# Minibinder variants against phosphinothricin N-acetyltransferase

The target was phosphinothricin N-acetyltransferase from Actinomycetes.

Target sequence: MTHAPTVTVRRATREDLPAIAEIAAHYVLHTVTTFQTEPLTLAGWEERWESLRAAGRPFLVVTVADGSGLPDDVAGFAYVGAWRERPAYAATGEDTIYLAPGSEGRGLGRALLSRLLDEAREAGVREVVAVVSDAESPASVVLHEKLGFRQVGRLERVGFKHGRWLDTVLLQRSLG

Starting binder sequence: SPPFNLLEFLLRRILRRLLMRRRRAIAAGAGTAESLRAEYRRRAEQAHQEAKRKLGNLLDQELQQLEDVKQEFLRAIE

Predicted starting complex, target first:
Amino acid sequence: MTHAPTVTVRRATREDLPAIAEIAAHYVLHTVTTFQTEPLTLAGWEERWESLRAAGRPFLVVTVADGSGLPDDVAGFAYVGAWRERPAYAATGEDTIYLAPGSEGRGLGRALLSRLLDEAREAGVREVVAVVSDAESPASVVLHEKLGFRQVGRLERVGFKHGRWLDTVLLQRSLG
Amino acid sequence: SPPFNLLEFLLRRILRRLLMRRRRAIAAGAGTAESLRAEYRRRAEQAHQEAKRKLGNLLDQELQQLEDVKQEFLRAIE
């Protein structure tokens, strides 16, 4: 009897970075869900990954084992970076979470964000801020609310990308 | 920039996983780049053909949808 695909959330390794870069590039090039307009290079992702590791901050992937005999599919990534660079903000992080196109609607975002918050708490992060767009869909806002974030603000027309003026929604979760 | 193509993205994911499997096999001493070349060429061809089959199926579905739209109009002008 065939079992459902196995979903694993784990820390990202260097081998995951090409898949992470490809996922991120999709959102940079084809959506307004990030205000970045140029994809970070693989070398840039290696720098970010090393920087987060050195700071003790979580950088995770969600993988799916599909019985193909291939290495598990990297279906998403997430990390907690600095909220702001000033030292007084050190206990506050900003999350980043993206699923690979085609991997949506399978509970992977919830699994990834839930584990991310646990590891951020273990790393000493006290508050997590999410800076998201709902211009494409409410999915990111809904996901964060399901994981205990509350909407704390909306900044109107603060972005401009693909010929559109864009709002950001600010959400926040206390980790204690 | 070019429009997003989901089937192209999915093929790139499969091929990346295939490269990783090959890299791991070489690191484990299960083969060399040369000894594994034919196998991995066949696997890449299989993945490419499956992506092409999926594209053809999507085209067939779109052609049927266009036919359905035409038939709805034709019924409305009866």
């Amino acid at each position: 009897m065939t079992h459902a695909p196995t979903v694993t959330v784990r820390r990202a390794t260097r081998e995951d970075l090409p898949a992470i870069a490809e996922i991120a590039a999709h959102y940079v090039l084809h959506t307004v869900t990030t205000f970045q307009t140029e994809p970070l290079t693989l070398a840039g992702w290696e720098e970010r990954w090393e920087s987060l590791r050195a700071a003790g901050r979580p950088f995770l992937v969600v993988t799916v084992a599909d019985g193909s005999g291939l290495p598990d599919d990297v279906a998403g990534f997430a990390y907690v970076g600095a909220w702001r660079e000033r030292p007084a903000y050190a206990a506050t992080g900003e999350d980043t979470i993206y699923l690979a196109p085609g991997s949506e609607g399978r509970g992977l975002g919830r699994a990834l964000l839930s584990r991310l918050l646990d590891e951020a708490r273990e790393a000493g992060v006290r508050e997590v801020v999410a800076v998201v767009s709902d211009a494409e869909s409410p999915a990111s806002v809904v996901l964060h609310e399901k994981l205990g974030f509350r909407q704390v603000g909306r900044l109107e027309r603060v972005g401009f990308k693909h010929g559109r003026w864009l709002d950001t929604v600010l959400l926040q979760r206390s980790l204690g | 920039s070019p429009p997003f193509n989901l089937l192209e993205f999915l093929l790139r994911r499969i091929l990346r996983r295939l490269l990783m499997r090959r890299r791991r096999a070489i690191a484990a001493g299960a083969g060399t780049a040369e000894s594994l070349r034919a196998e991995y060429r066949r696997r890449a061809e299989q993945a490419h053909q499956e992506a092409k089959r999926k594209l053809g199926n999507l085209l067939d579905q779109e052609l049927q949808q266009l036919e359905d739209v035409k038939q709805e109009f034709l019924r409305a002008i009866e």

All structures and binding effects described here were predicted by computation, and none was measured in a laboratory.

## The binder's first helix and target E15 to E22 and G69 to P71

Round 1 introduced R12M and R21I into the starting binder, the first reference, and the variant ranked far worse. Binder R12 had only grazed target E22, while R21 had hydrogen-bonded to the backbone of target G69 and rested against L70 and P71. Both mutations exchanged a positive charge for a hydrophobic side chain. The variant could not be placed reliably on the target, so the cause was unclear.

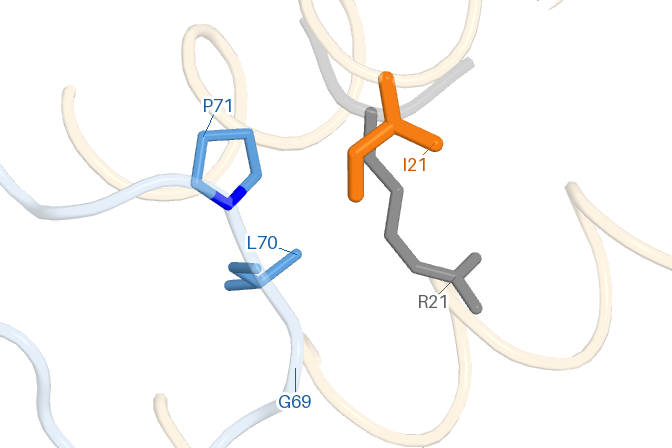
R21I beside target G69, L70 and P71, with the old side chain in gray, the new one in orange and target residues in blue. These views use one predicted model apiece and draw its polar contacts as dashes; the text goes by what most predictions agree on, which may be fewer bonds.

In round 2, R12N with R16K gave a much lower predicted affinity. Binder R16 had lain across P18, A19 and E22 of a target helix and formed a salt bridge with E22. Lysine keeps the charge but lacks arginine's broad, flat guanidinium group, which may suit that surface. With no dependable model of the complex, this could not be separated from the loss of charge at binder position 12.

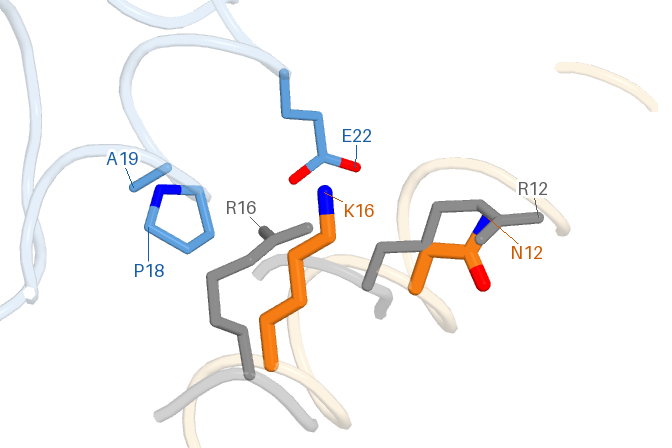
R16K and R12N near target P18, A19 and E22, with the variant laid onto the earlier design's pose.

R16T and M20Y, in round 3, were predicted to weaken binding greatly. Threonine is short and uncharged, so it could not reproduce the salt bridge from binder R16 to target E22. Tyrosine put a rigid ring where flexible M20 had fitted against target E15 and P71. Either change might have mattered, and the variant's binding position remained uncertain.

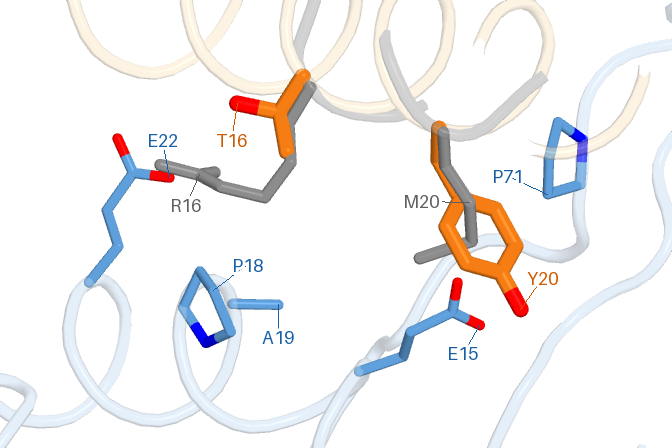
M20Y and R16T overlaid on the earlier design's pose, with target E15, P18, A19, E22 and P71.

Round 4 paired P2I with R12M and ranked far worse than the reference. Binder P2 had made only glancing contact with target H30, as had R12 with target E22, yet the variant had no convincing bound arrangement. Such light contacts did not explain the result. The recurrence of R12M cast suspicion on losing that charge, although it was never tested alone.

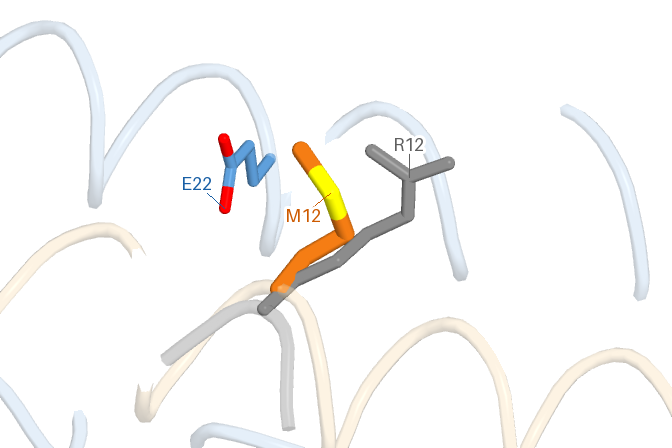
R12M next to target E22.

The round 5 mutations, R16L and R24V, were predicted to be severely damaging. They removed the charges behind the salt bridges from binder R16 to target E22 and from binder R24 to target E15. R24 had also leaned on target P71. Leucine could plausibly cover some of the target's nonpolar surface at P18 and A19, but could not pair with E22. No reliable complex was available to check this reading.

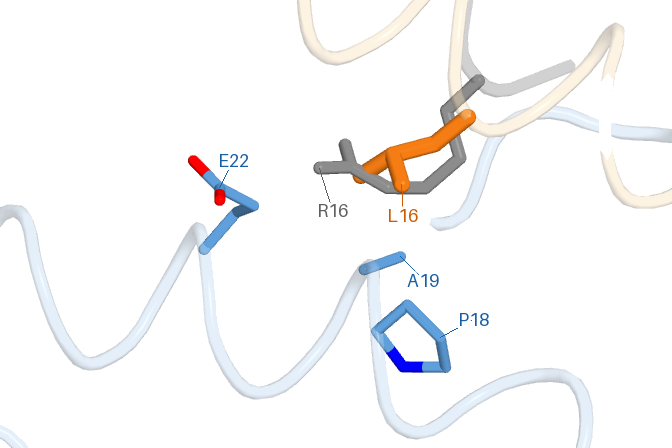
R16L facing target P18, A19 and E22.

Round 6 combined R12K with R21D, and predicted affinity was about unchanged. Binder K12 kept a positive charge and a faint contact with target E22. D21 still lay against target L70 and P71 but lost the hydrogen bond to G69. Elsewhere, binder R13 gained packing against target D73, and binder R24 lost its salt bridge to target E15. The lost bonds therefore appeared dispensable. The starting design remained the reference.

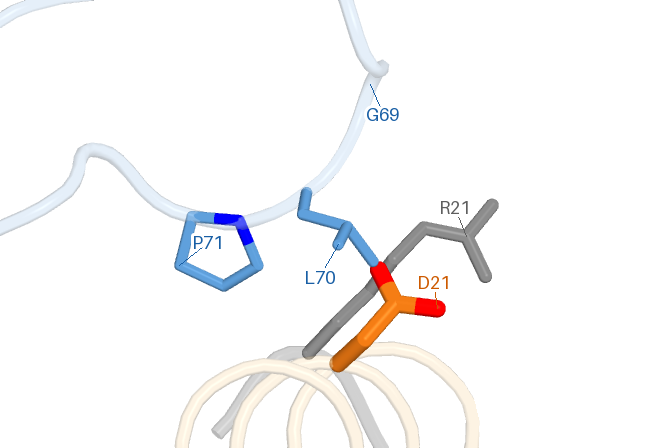
R21D alongside target G69, L70 and P71.

## Around target D73 and the neighboring loops

With L10Q and R13K, round 7 ranked better. Binder L10 had brushed target P101, whereas Q10 made no lasting target contact. R13 had formed a salt bridge with target D73 and hydrogen bonds to S103 and the P101 backbone. K13 gave up those hydrogen bonds, kept the salt bridge and settled against D73. The hydrogen bonds thus seemed unnecessary, though the gain could not be assigned to either mutation. Both were carried forward in the new reference.

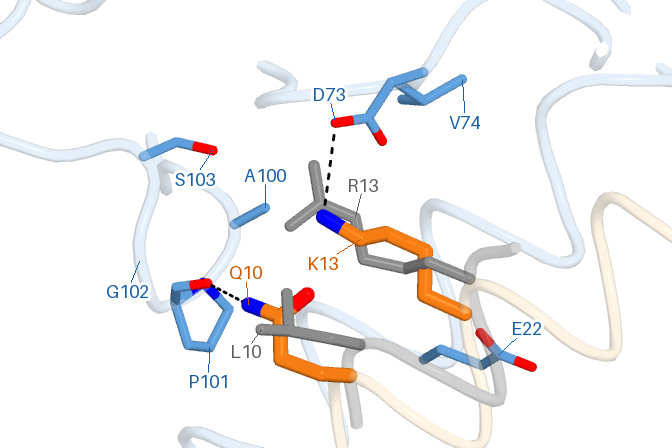
R13K and L10Q with target E22, D73, V74, A100, P101, G102 and S103.

Predicted affinity fell sharply with L6M and R17N in round 8. Binder L6 had contacted target P101. R17 had reached along a target loop, forming a salt bridge with D66, hydrogen-bonding to S68 and the P71 backbone, and lying against L70 and the strand residue D73. Asparagine has neither the reach nor the charge for that network, making it the likelier cause. However, the complex could not be modelled with confidence, and L6M may have contributed.

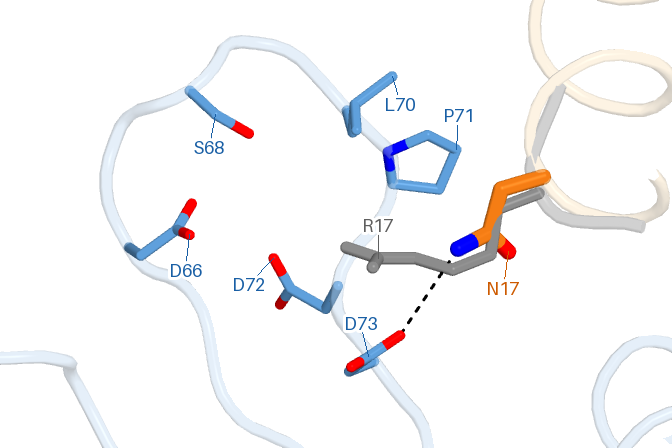
R17N among target D66, S68, L70, P71, D72 and D73.

Round 9 tested K13H and R24I, which were predicted to weaken binding greatly. Histidine is mostly neutral and would be unlikely to preserve the salt bridge from binder K13 to target D73. Its bulky ring might also fit poorly there. Isoleucine removed the long, charged binder side chain near target E15 and P71. Without a trustworthy placement of the variant, the contacts could not settle which change mattered.

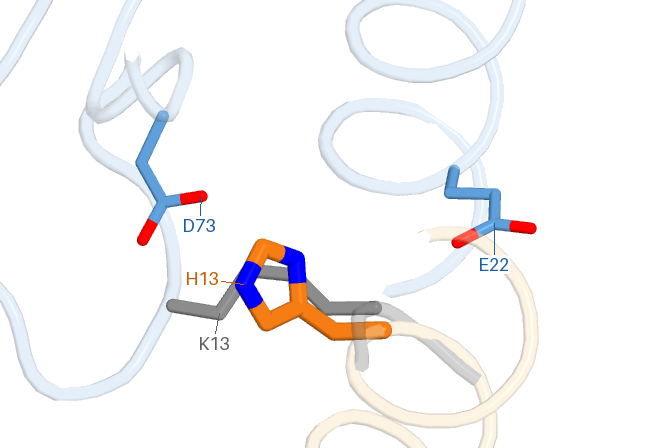
K13H near target E22 and D73.

L6P and I14L ranked worse in round 10. Binder P6 still met target P101 and added G102, but L14 only skimmed target L70, against which I14 had packed. Other contacts shifted too: binder F4 gained packing with target H26 and P101, and binder F9 with H26, while binder N5 lost its packing with target H30, and R16 with target E22. Proline's constrained backbone or leucine's different branching may have changed how the helix sat.

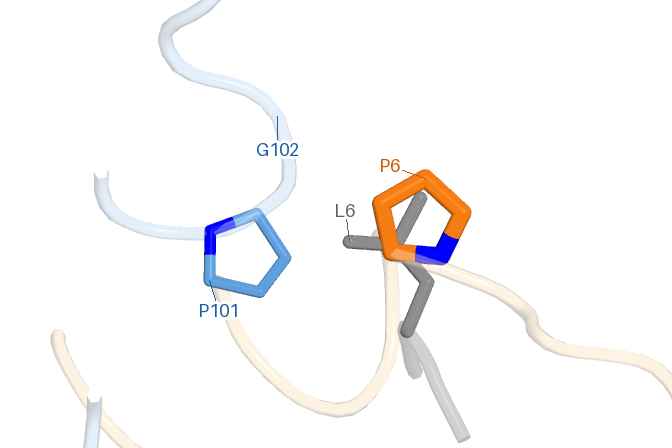
L6P beside target P101 and G102.

Round 11 introduced R21A and R24A, which were predicted to be tolerated, with essentially no change in rank. Binder A21 lost the hydrogen bond to target G69 and retained only slight contact with L70 and P71. A24 had no persistent target contact. These arginines apparently contributed little overall, perhaps because exposed polar interactions compete with water. The round 7 design stayed as the reference.

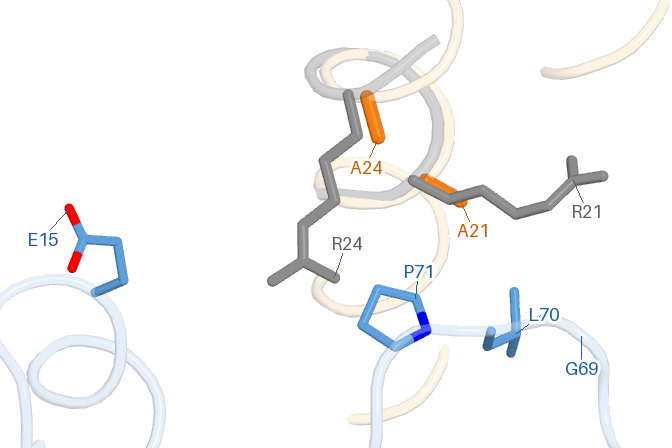
R21A and R24A with target E15, G69, L70 and P71.

In round 12, N5H and R17P gave a far lower predicted affinity. Binder N5 had rested against target H30. Proline could not supply the salt bridge from binder R17 to target D66 or its hydrogen bonds to S68 and P71. It also lacks the backbone NH needed in the middle of a helix. Both effects were plausible causes, but no well-defined complex emerged and the role of N5H was unresolved.

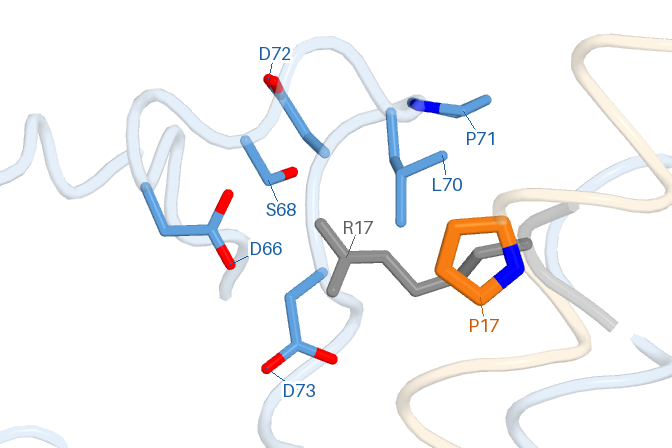
R17P superimposed on the earlier design's pose, with target D66, S68, L70, P71, D72 and D73.

## Target E22, P101 and D73, and the binder's periphery

Round 13, with N5Q and F9H, ranked far below the reference. Binder F9 had spanned E22 and I23 of the target helix and A100 and P101 of a target loop. A smaller, more polar histidine would probably cover this largely nonpolar patch less well. Glutamine lengthened the binder side chain next to target H30. The variant's position was too uncertain to distinguish these effects.

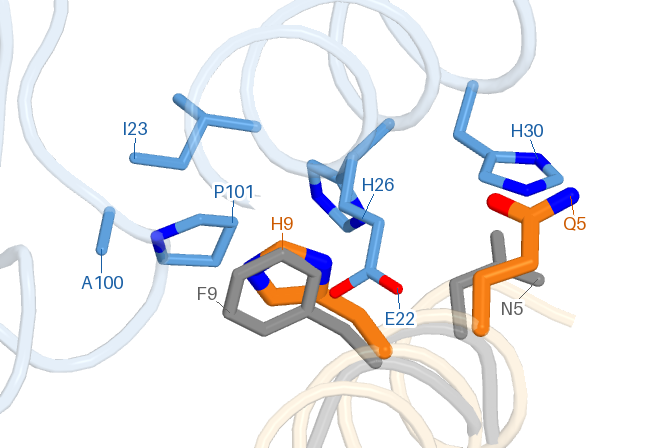
F9H and N5Q laid onto the earlier design's pose, with target E22, I23, H26, H30, A100 and P101.

K13N and R21A were predicted to strengthen binding in round 14. Binder N13 replaced the salt bridge to target D73 with a hydrogen bond, showing that this contact did not require a positive charge. A21 again lost the bond to target G69 and most of the contact with L70 and P71. Since R21A had been part of a neutral pair in round 11, the compact asparagine was the likelier contributor, though it was not isolated. This variant became the reference.

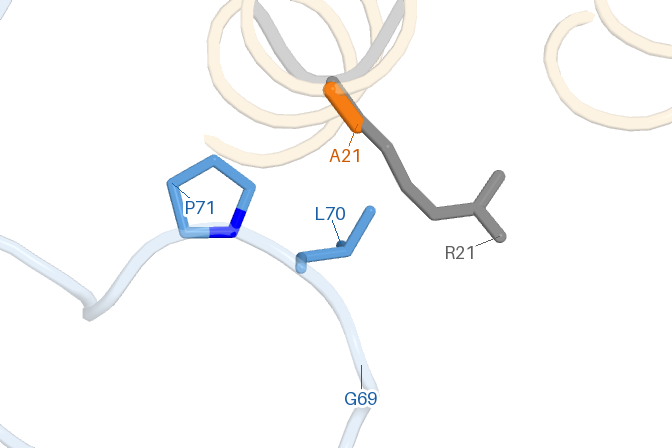
R21A next to target G69, L70 and P71.

Round 15 brought R16K together with R43L, and the pair was predicted to be highly damaging. Binder K16 kept the salt bridge to target E22 and the packing with P18 and E22, but no longer lay against A19. On the binder's second helix, R43L removed a marginal contact with target L70. Together with round 2, this suggested that arginine's shape mattered at position 16 as well as its charge, although a second mutation was present each time.

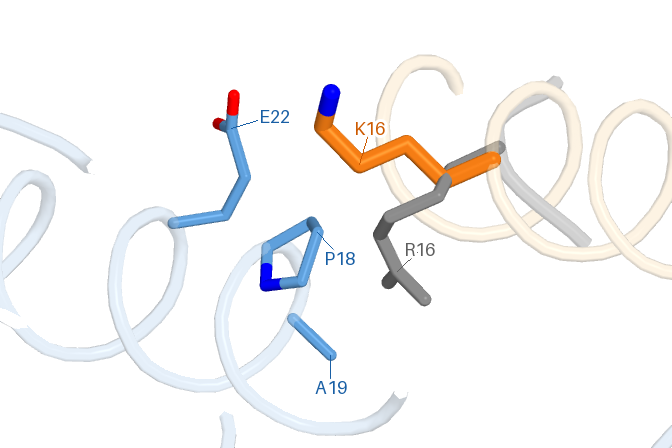
R16K facing target P18, A19 and E22.

For R22F and L59T in round 16, predicted affinity was much higher. Neither binder position, 22 in the first helix or 59 in a loop, made sustained contact with the target before or after mutation, so the contacts did not explain the gain. An effect on the binder's own fold was possible but unproven. Both mutations passed into the new reference.

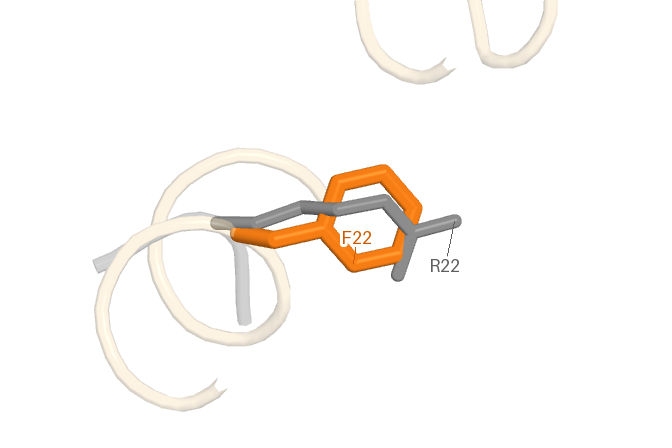
R22F on the binder, with no target residue close enough to be drawn.

Round 17 applied F9W and N13R and ranked far worse. Binder W9 kept the contacts with target E22, I23, A100 and P101 and added a hydrogen bond to the E22 backbone. R13 lay against target D73, formed a salt bridge with it and hydrogen-bonded to S103. These added interactions did not account for the decline. The larger side chains may have carried a cost in crowding or in shedding water, and neither was kept.

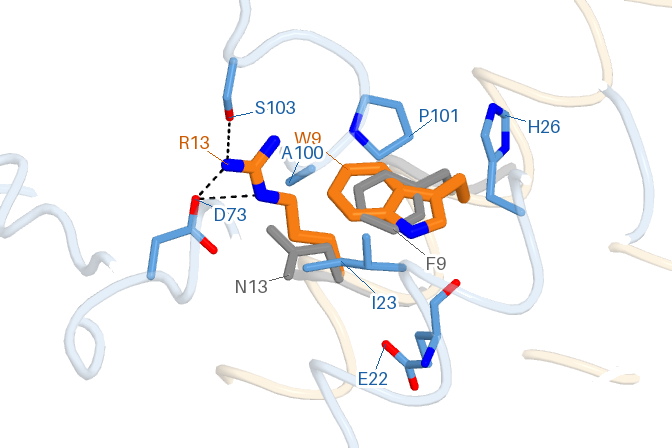
F9W and N13R with target E22, I23, H26, D73, A100, P101 and S103.

## The interface as a whole

The best design was the round 16 variant, which differed from the start by L10Q, R13N, R21A, R22F and L59T. It ranked far better than the starting binder, and its interface was predicted with confidence.

Final binder sequence: SPPFNLLEFQLRNILRRLLMAFRRAIAAGAGTAESLRAEYRRRAEQAHQEAKRKLGNLTDQELQQLEDVKQEFLRAIE

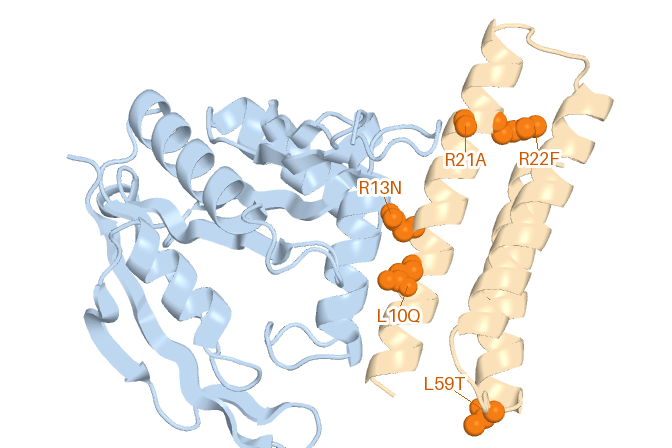
The final complex, with the target in pale blue, the binder in pale orange and side chains that differ from the start as orange spheres.

The predictions favored a binder helix presenting F9, R16 and R17, although the paired mutations made each individual role an inference. Phenylalanine suited the target patch formed by E22, I23, A100 and P101. Arginine at binder position 16 combined packing across target P18 and A19 with a salt bridge to E22, and arginine at 17 engaged target D66, S68, L70, P71 and D73. In support, binder N13 and N5 offered compact hydrogen-bonding groups to target D73 and H30, respectively, while hydrophobic binder L6, I14 and M20 covered target P101, L70 and P71.

Binder positions 21 and 24 tolerated alanine, and extra polar contacts did not reliably improve rank. The changes to avoid, on these predictions, were replacing R16 (even with lysine) or R17, removing the positive charge at 12, placing histidine or tryptophan at 9, using bulky side chains at 13, and introducing proline along the contacting helix.